Researcher: The target is the bacterial phenylpyruvate tautomerase PptA, of the 4-oxalocrotonate tautomerase family.

Target sequence: MAQVKIYGHKATLERNKIAISEIIHNAITQIFRIPKDKRFHRFFYLEDENFIYPSPRTDNYLIIEIHIMSGRLTTTKKDLIKRLFADFQTQLNISSVDVEIVILESPPENWGFRGLNGDDANLVYPINI

Starting minibinder: GINVTIKLSANDDGIWLDAIFKKDGEFYLIELYYNKKTGEFTIESNQTDDEELAEKIIQAQKDILYDYLEELNQ

Computed backbone of the complex, before any changes:
Amino acid sequence: MAQVKIYGHKATLERNKIAISEIIHNAITQIFRIPKDKRFHRFFYLEDENFIYPSPRTDNYLIIEIHIMSGRLTTTKKDLIKRLFADFQTQLNISSVDVEIVILESPPENWGFRGLNGDDANLVYPINI
Amino acid sequence: GINVTIKLSANDDGIWLDAIFKKDGEFYLIELYYNKKTGEFTIESNQTDDEELAEKIIQAQKDILYDYLEELNQ
């Protein structure tokens, strides 16, 4: 499971919302090996007076917070960050100066979903069909 | 064949069997829920159009569930 918060200027996010969500979702599902229907994205539209950042960032500036369970390899997390920088540049012409990414990890016992603790009865069966 | 990872998660009310598999470069999910009070199954999610594959995966989920339930009764 990946829980994503996207912060930016209202005009930038409204204009690009679908594309931003697709870029993030495609990168997360392919690199973290998450099912394609597990999209959990929240957009936070900031008024100009409430969004303070230094030059050379522009009105395209985005902050992406990705909350996941701990346990993935450092290389996998770095690959996600690299993929996101590349895809924002190639698909939306948003430069790396305007993209800031934070991966936030919590251990399984700090998660709750579907009435479970994240570490409740968690048996795994690899099979071949 | 296709490699499938089936995850069993359980609380007092029921049992989830989440099958994750890769097809054509993408990951898909079939979620099966078993209600412990009613004994009924529900398909909570099925992300594949391949009915024959889905049937095989759902059968594997049921087989795992029945083995799990048998172990609890020992």
């Amino acid at each position: 499971m990946a829980q994503v918060k996207i912060y930016g200027h209202k005009a930038t996010l409204e204009r690009n919302k679908i594309a931003i969500s697709e870029i993030i979702h495609n990168a997360i599902t392919q690199i973290f090996r998450i099912p394609k229907d597990k999209r959990f994205h929240r957009f936070f539209y900031l008024e100009d007076e409430n969004f303070i950042y230094p030059s050379p960032r522009t009105d395209n500036y985005l902050i992406i917070e990705i909350h996941i369970m701990s346990g993935r390899l450092t290389t996998t997390k770095k690959d996600l960050i690299k993929r996101l920088f590349a895809d924002f540049q190639t698909q939306l012409n948003i430069s790396s100066v305007d993209v800031e990414i934070v991966i936030l990890e919590s251990p399984p016992e700090n998660w709750g979903f579907r009435g479970l603790n994240g570490d409740d009865a968690n048996l795994v069966y690899p099979i071949n069909i | 064949g296709i490699n499938v990872t089936i995850k069993l998660s359980a609380n007092d009310d029921g049992i989830w069997l989440d099958a994750i598999f890769k097809k054509d470069g993408e990951f898909y999910l079939i979620e099966l829920y078993y209600n412990k009070k009613t004994g009924e199954f529900t398909i909570e999610s099925n992300q594949t159009d391949d009915e024959e594959l889905a049937e095989k995966i759902i059968q594997a989920q049921k087989d795992i569930l029945y083995d799990y339930l048998e172990e609890l009764n020992q």

Modeller: Every structure and change in binding described here is a prediction, not a measurement.

Researcher: Is binding to the target diminished in the binder's F27Y/L29I variant?

Modeller: No, predicted binding is enhanced, and this becomes the baseline. On the binder's third strand, Tyr27 keeps the packing against target Arg33 and the backbone hydrogen bond with target Lys36, while Ile29 still rests on target Pro35 and Lys38. Binder Asn11 gains a hydrogen bond to the backbone of target Arg114, and binder Gln47 loses one to target Asp37. Isoleucine's preference for strands may help, but neither edit can be credited alone.

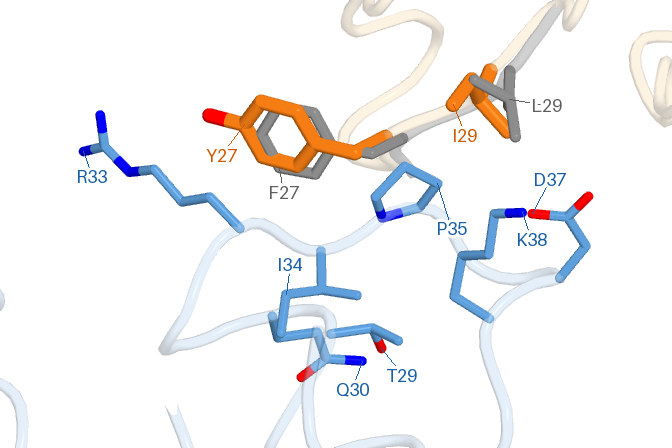
F27Y/L29I near target Arg33, Pro35 and Lys38, with old side chains gray, new ones orange and target residues blue. Here and below, any dashes link polar atoms that lie close in one sampled model; the discussion ignores those that don't recur across predictions.

Researcher: Is I2D/I6W/A10I/K56I expected to increase affinity?

Modeller: No, a large decrease is expected, with no reliable placement of the binder. In the baseline, Ile2 and Ile6 on the first strand pair their backbones with target Ile129 and Tyr125, and Ile6 packs against target Ile127. Binder Ala10 grazes target Leu116, and Lys56 in the binder's helix leans on target Ile129. Tryptophan may crowd this strand pairing, though the other edits could contribute.

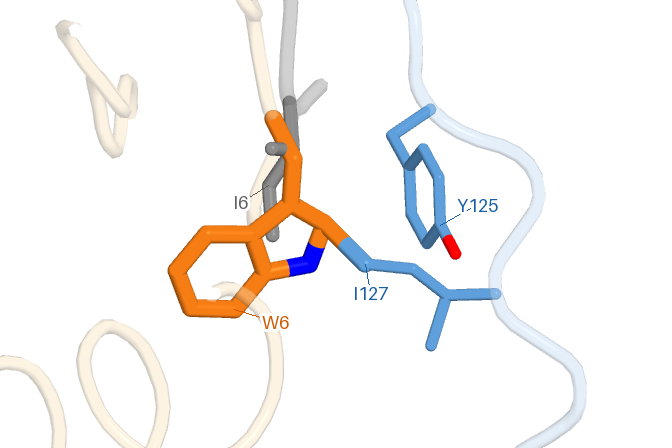
I6W beside target Tyr125 and Ile127.

Researcher: True or false: I6V/S9W would outperform the baseline in binding.

Modeller: False, it is predicted to underperform by a wide margin. Valine shortens the side chain facing target Ile127, while tryptophan replaces a first-strand serine that only brushes target Arg114, Leu116 and Asn122. No dependable complex emerges, so the contacts cannot say whether one edit or the combination is responsible.

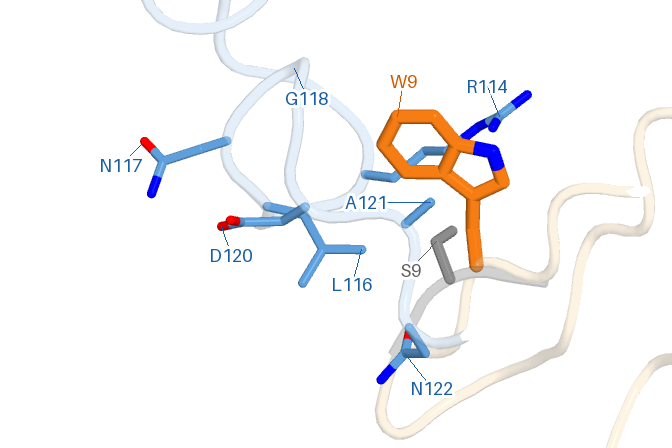
S9W with target Arg114, Leu116 and Asn122.

Researcher: Does I20R/Y27D diminish binding?

Modeller: Yes, predicted binding falls sharply, and the bound arrangement is uncertain. In the baseline, Ile20 on the second strand lies against target Pro35, and Tyr27 against target Arg33. Both edits put charges where largely nonpolar surfaces provide packing, which plausibly suits this target loop poorly.

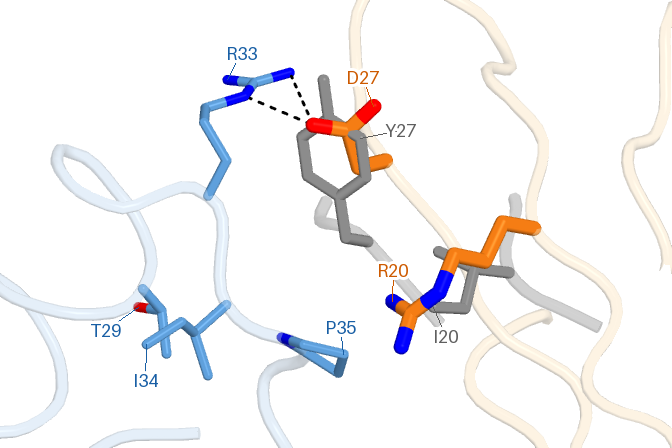
I20R/Y27D near target Arg33, Ile34 and Pro35.

Researcher: Should N3D/S9W raise affinity?

Modeller: No, a large drop is expected, without a trustworthy bound structure. Binder Asn3, on the first strand, hydrogen-bonds to target Asn128 in the baseline. Aspartate's side chain can accept hydrogen bonds but cannot donate them, which might matter, although its effect cannot be separated from that of the tryptophan.

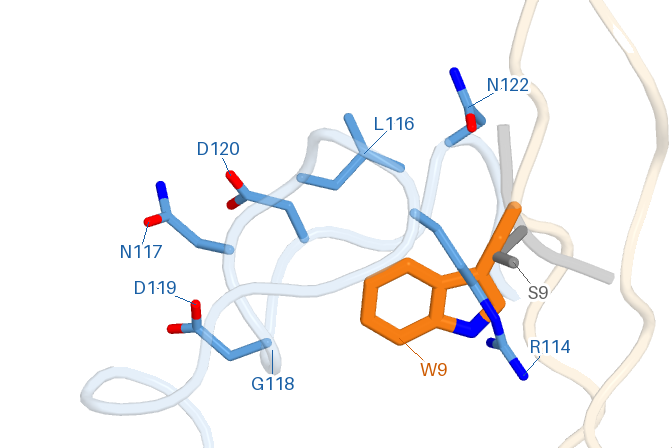
S9W among target Arg114, Leu116, Gly118 and Asn122.

Researcher: True or false: I6V/K7E would bind better than the baseline.

Modeller: True, it is predicted to bind better, and both edits carry forward. Binder Val6 preserves the backbone bond with target Tyr125 and the packing on target Ile127. Binder Lys7 packs against target Asn122, whereas Glu7 only skims that stretch. Elsewhere, binder Leu8 and Glu26 gain packing on target Tyr125 and Lys36 respectively, and binder Ile20 loses it on target Pro35. The first strand may settle more favorably, and valine is evidently acceptable in this company.

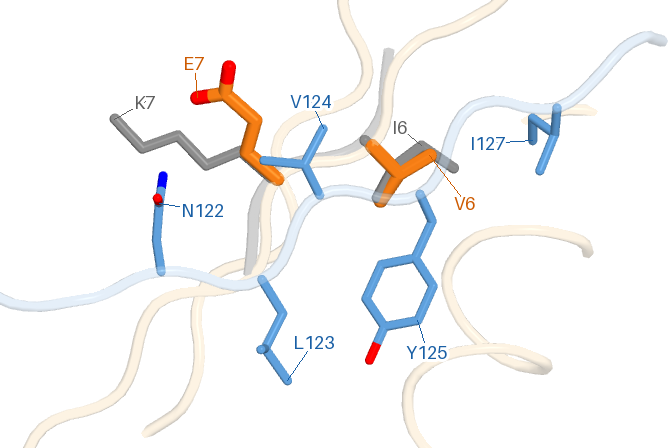
I6V/K7E alongside target Asn122, Val124, Tyr125 and Ile127.

Researcher: Is binding weakened by I2T/V6K/I29E/A60K?

Modeller: Yes, modelled binding is much weaker, and the binder finds no convincing position. In the baseline, Ile2 pairs with target Ile129, Val6 and the helix's Ala60 lie by target Ile127, and Ile29 covers target Pro35 and Lys38. Burying charges against these mostly nonpolar surfaces is probably costly, since charged groups must shed water to fit.

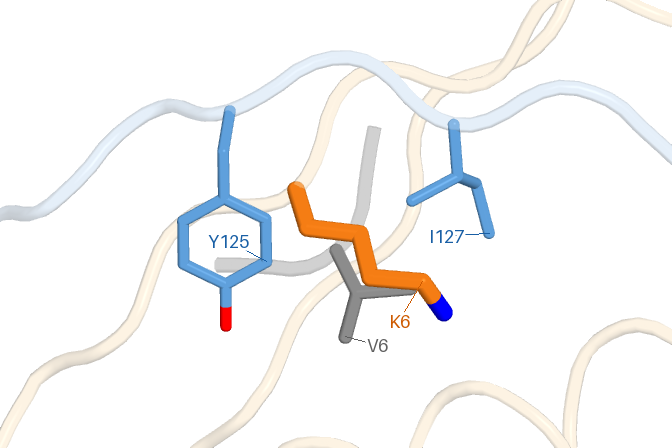
V6K beside target Tyr125 and Ile127.

Researcher: Is I2L alone expected to increase affinity?

Modeller: No, essentially no change is expected, so the baseline stays. Binder Leu2 makes the same backbone hydrogen bond with target Ile129 as isoleucine does. A main-chain contact has little reason to distinguish such similar side chains.

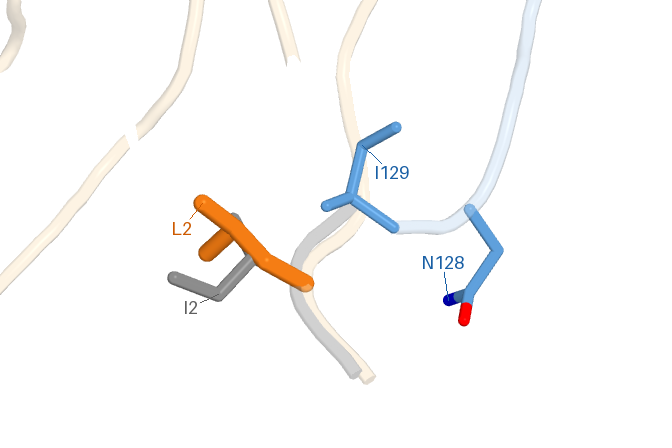
I2L next to target Asn128 and Ile129.

Researcher: True or false: E7R/A10T/E26M/E31D would outperform the baseline.

Modeller: False, its computed binding is far worse, with no well-defined complex. Binder Glu7 and Ala10 touch the target only lightly in the baseline. On the third strand, however, Glu26 forms a salt bridge with target Lys36, and Glu31 bridges to target Lys38 and Arg114. Removing one charge and shortening the other's reach may weaken that match, but no edit is isolated.

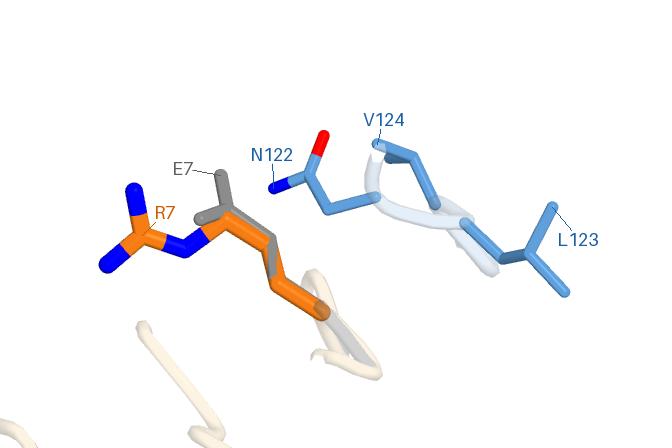
E7R laid onto the baseline's pose, near target Asn122, Leu123 and Val124.

Researcher: Is binding diminished in the S45V variant?

Modeller: Yes, it is predicted to be greatly diminished, and no reliable docking remains. Ser45, on the binder's fourth strand, hydrogen-bonds to target Asp37. Valine has no hydroxyl to offer that carboxylate, so this baseline may depend on the bond.

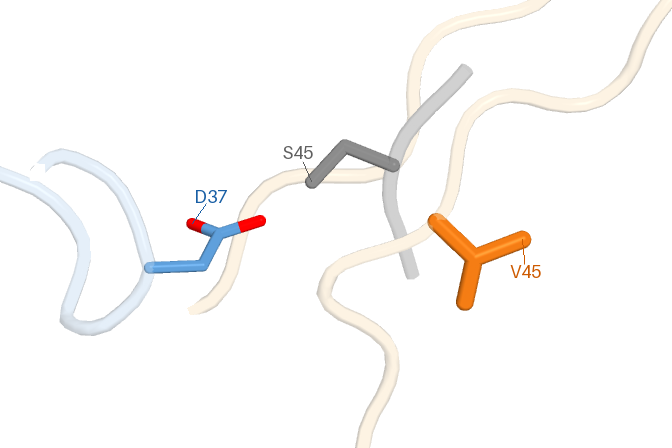
S45V superimposed on the baseline's pose, beside target Asp37.

Researcher: Is L8I/Y27P expected to strengthen binding?

Modeller: No, a large weakening is expected. Binder Ile8 keeps leucine's contacts with target Leu123 and Tyr125 and adds a backbone bond with target Asn122. Binder Pro27, though, loses target Arg33 and the backbone bond with target Lys36, touching target Gly71 instead. Its neighbors Glu26, Tyr28 and Ile29 also lose packing on the target's Pro35 or Lys36. Proline lacks a backbone amide hydrogen and distorts strands, making it the likelier cause.

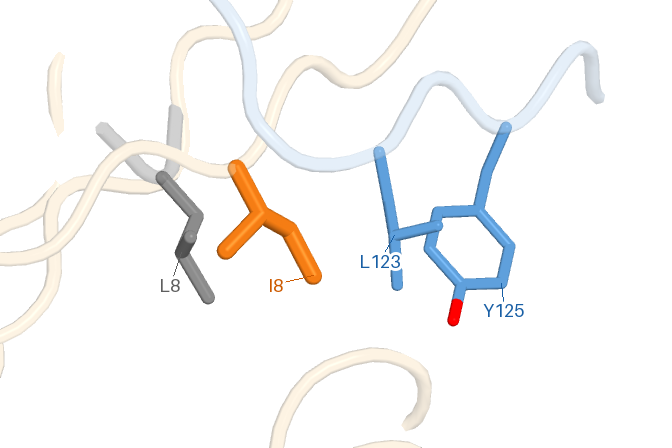
L8I with target Leu123 and Tyr125.

Researcher: True or false: I2L/S9W/E26D/L65A would beat the baseline in binding.

Modeller: True, it is predicted to do so, and it becomes the baseline. Where serine barely reaches, binder Trp9 spreads its ring over target Phe113, Leu116, Gly118 and Asn122. Binder Leu8 and Ala10 gain backbone bonds to target Asn122 and Ala121, and binder Asn11 shifts its bond from target Arg114 to Gly115.

Binder Leu2 keeps its pairing, Asp26 packs on target Lys36 without the salt bridge, and position 65 in the helix has no lasting target contact either way. Binder Ser45 loses its bond to target Asp37. Tryptophan's packing is an attractive explanation, but the earlier S9W designs fare badly, so any benefit seems to depend on the surrounding sequence.

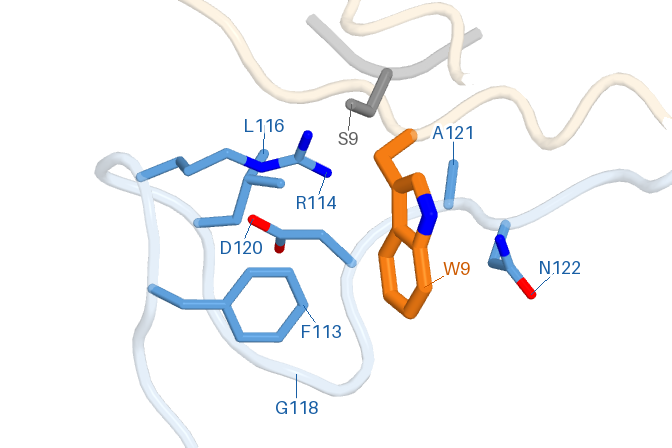
S9W with target Phe113, Leu116, Gly118 and Asn122.

Researcher: On this baseline, does S45V diminish binding?

Modeller: No, predicted binding is enhanced, and the edit is kept. Binder Ser45 now only grazes target Asp37, and Val45 lightly touches target Asp37 and Lys38. Binder Asp26 gains a hydrogen bond to target Gln30, while binder Ile29 loses its packing on target Lys38. The reversal plausibly arises because serine no longer has a bond to give up, leaving room for valine's strand preference to help.

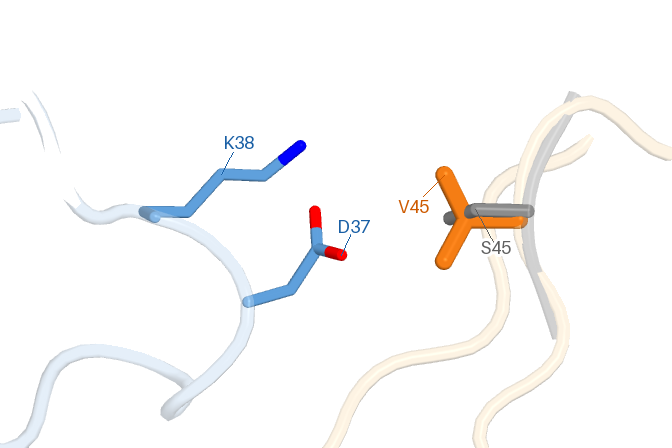
S45V near target Asp37 and Lys38.

Researcher: Should we expect higher affinity from N3D/K36Y?

Modeller: No, much lower affinity is expected, and the binder's placement is unresolved. The binder's own Lys36 sits in a loop without consistent target contact, whereas its Asn3 hydrogen-bonds to target Asn128. Both designs containing N3D fare badly, which casts suspicion on losing the amide, though neither tests it alone.

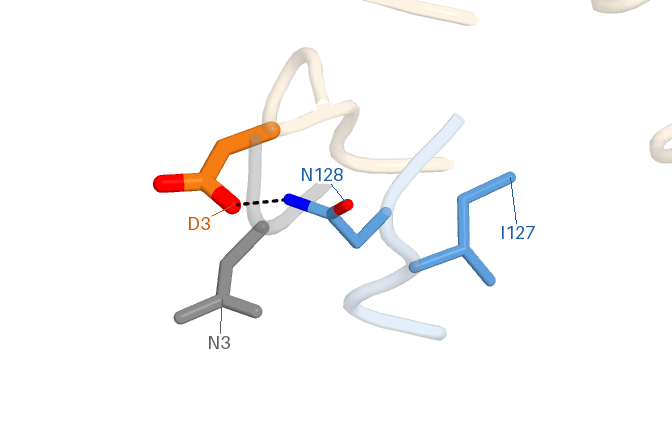
N3D beside target Ile127 and Asn128.

Researcher: True or false: D18W/I64E would outperform the baseline.

Modeller: False, it is modelled as binding far worse, with no credible complex. The edits remove the salt bridge from Asp18, on the binder's second strand, to target Arg114, and put a charge where the helix's Ile64 packs against target Tyr125. Either mismatch could account for the loss.

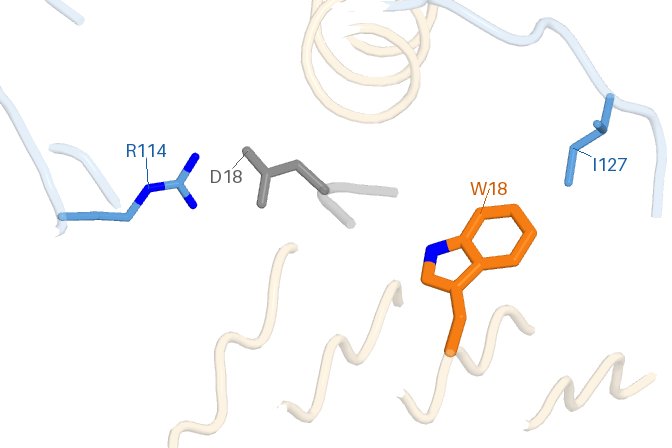
D18W overlaid on the baseline's pose, with target Arg114 and Ile127.

Researcher: Is binding reduced by D49E/E55D?

Modeller: No, predicted binding is about the same, and the baseline stays. Binder positions 49, in a loop, and 55, in the helix, make no sustained target contact before or after. Both also keep their negative charge, so the target probably sees little difference.

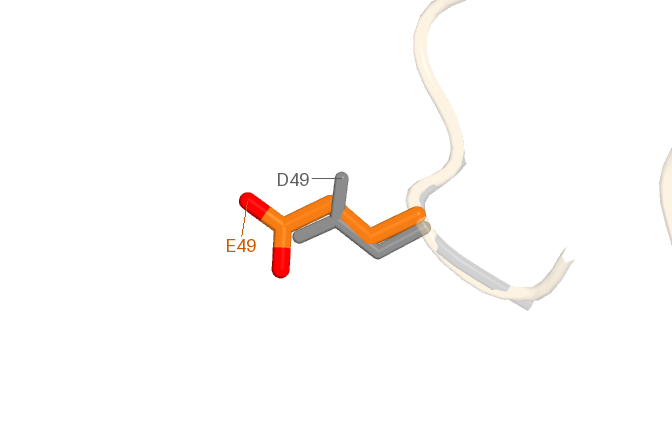
D49E, with no target residue close enough to draw.

Researcher: Is E7P/N11L expected to increase affinity?

Modeller: No, a steep decrease is expected, leaving no dependable bound structure. Binder Asn11 packs on target Leu116 and hydrogen-bonds to the backbone of target Gly115, a bond leucine's side chain cannot make. Binder Glu7 has only light contacts, but proline there could bend the strand that pairs with the target. Both may contribute.

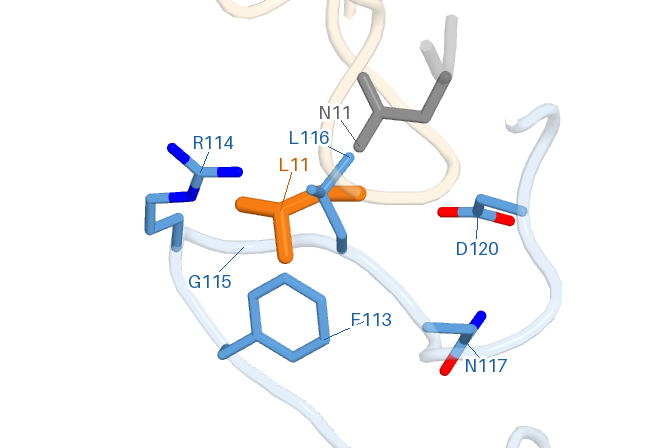
N11L placed on the baseline's pose, near target Arg114, Gly115 and Leu116.

Researcher: True or false: Y27F/I29V/Q47N/A60K would bind better than the baseline.

Modeller: False, it is predicted to bind far worse. Binder Phe27 and Val29 retain the contacts at their positions, loop residue Asn47 replaces packing on target Asp37 with a hydrogen bond, and Lys60 packs on target Ile127 and Ile129, which alanine hardly reaches. Binder Asp26 loses its bond to target Gln30, but an unfavorable closeness between binder Glu31 and target Asp37 also disappears. These contacts do not explain so large a drop.

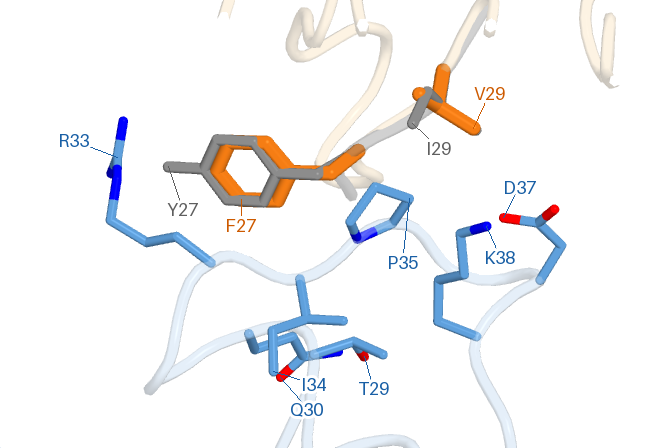
Y27F/I29V near target Gln30, Arg33 and Pro35.

Researcher: Which design is best overall?

Modeller: The one carrying I2L/I6V/K7E/S9W/E26D/F27Y/L29I/S45V/L65A. It is predicted to bind far better than the start, with a confidently modelled interface.

Final sequence: GLNVTVELWANDDGIWLDAIFKKDGDYYIIELYYNKKTGEFTIEVNQTDDEELAEKIIQAQKDIAYDYLEELNQ

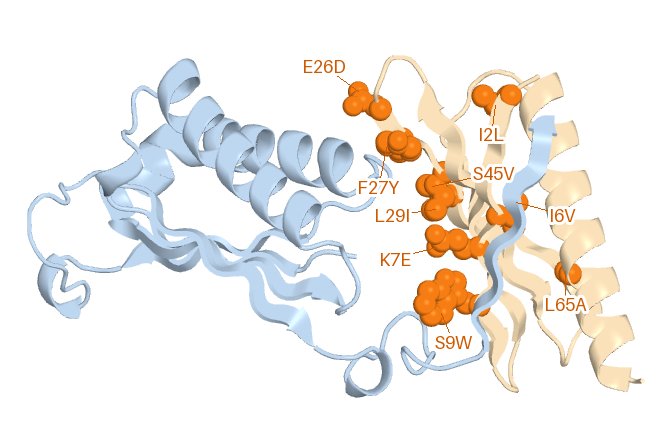
The whole final complex, with the target pale blue, the binder pale orange and side chains that differ from the start as orange spheres.

Researcher: What does this target want from a binder?

Modeller: The predictions favor a first strand whose positions 2, 4, 6, 8 and 10 pair through the backbone with the target stretch from Ala121 to Ile129. Modest nonpolar side chains at binder Val4, Val6 and Leu8 cover target Ile127 and Tyr125, supported by the helix's Ile64 and Tyr68 on target Tyr125 and Leu123. The favored design has amides at binder positions 3 and 11 for hydrogen bonding, and a broad aromatic at 9 against the loop around target Leu116.

At the other patch, the predictions favor nonpolar binder residues 20 and 29 around target Pro35, and an aromatic at 27 that packs on target Arg33 while its backbone bonds to target Lys36. Acidic binder residues 18 and 31 complement target Arg114 and Lys38.

They disfavor designs with proline in the pairing strands, charges at nonpolar packing positions or great bulk at position 6, though that evidence comes from combined edits. Context matters too: Trp9 appears in both improved and much poorer designs, and Val45 is favored only once the serine it replaces no longer bonds to target Asp37.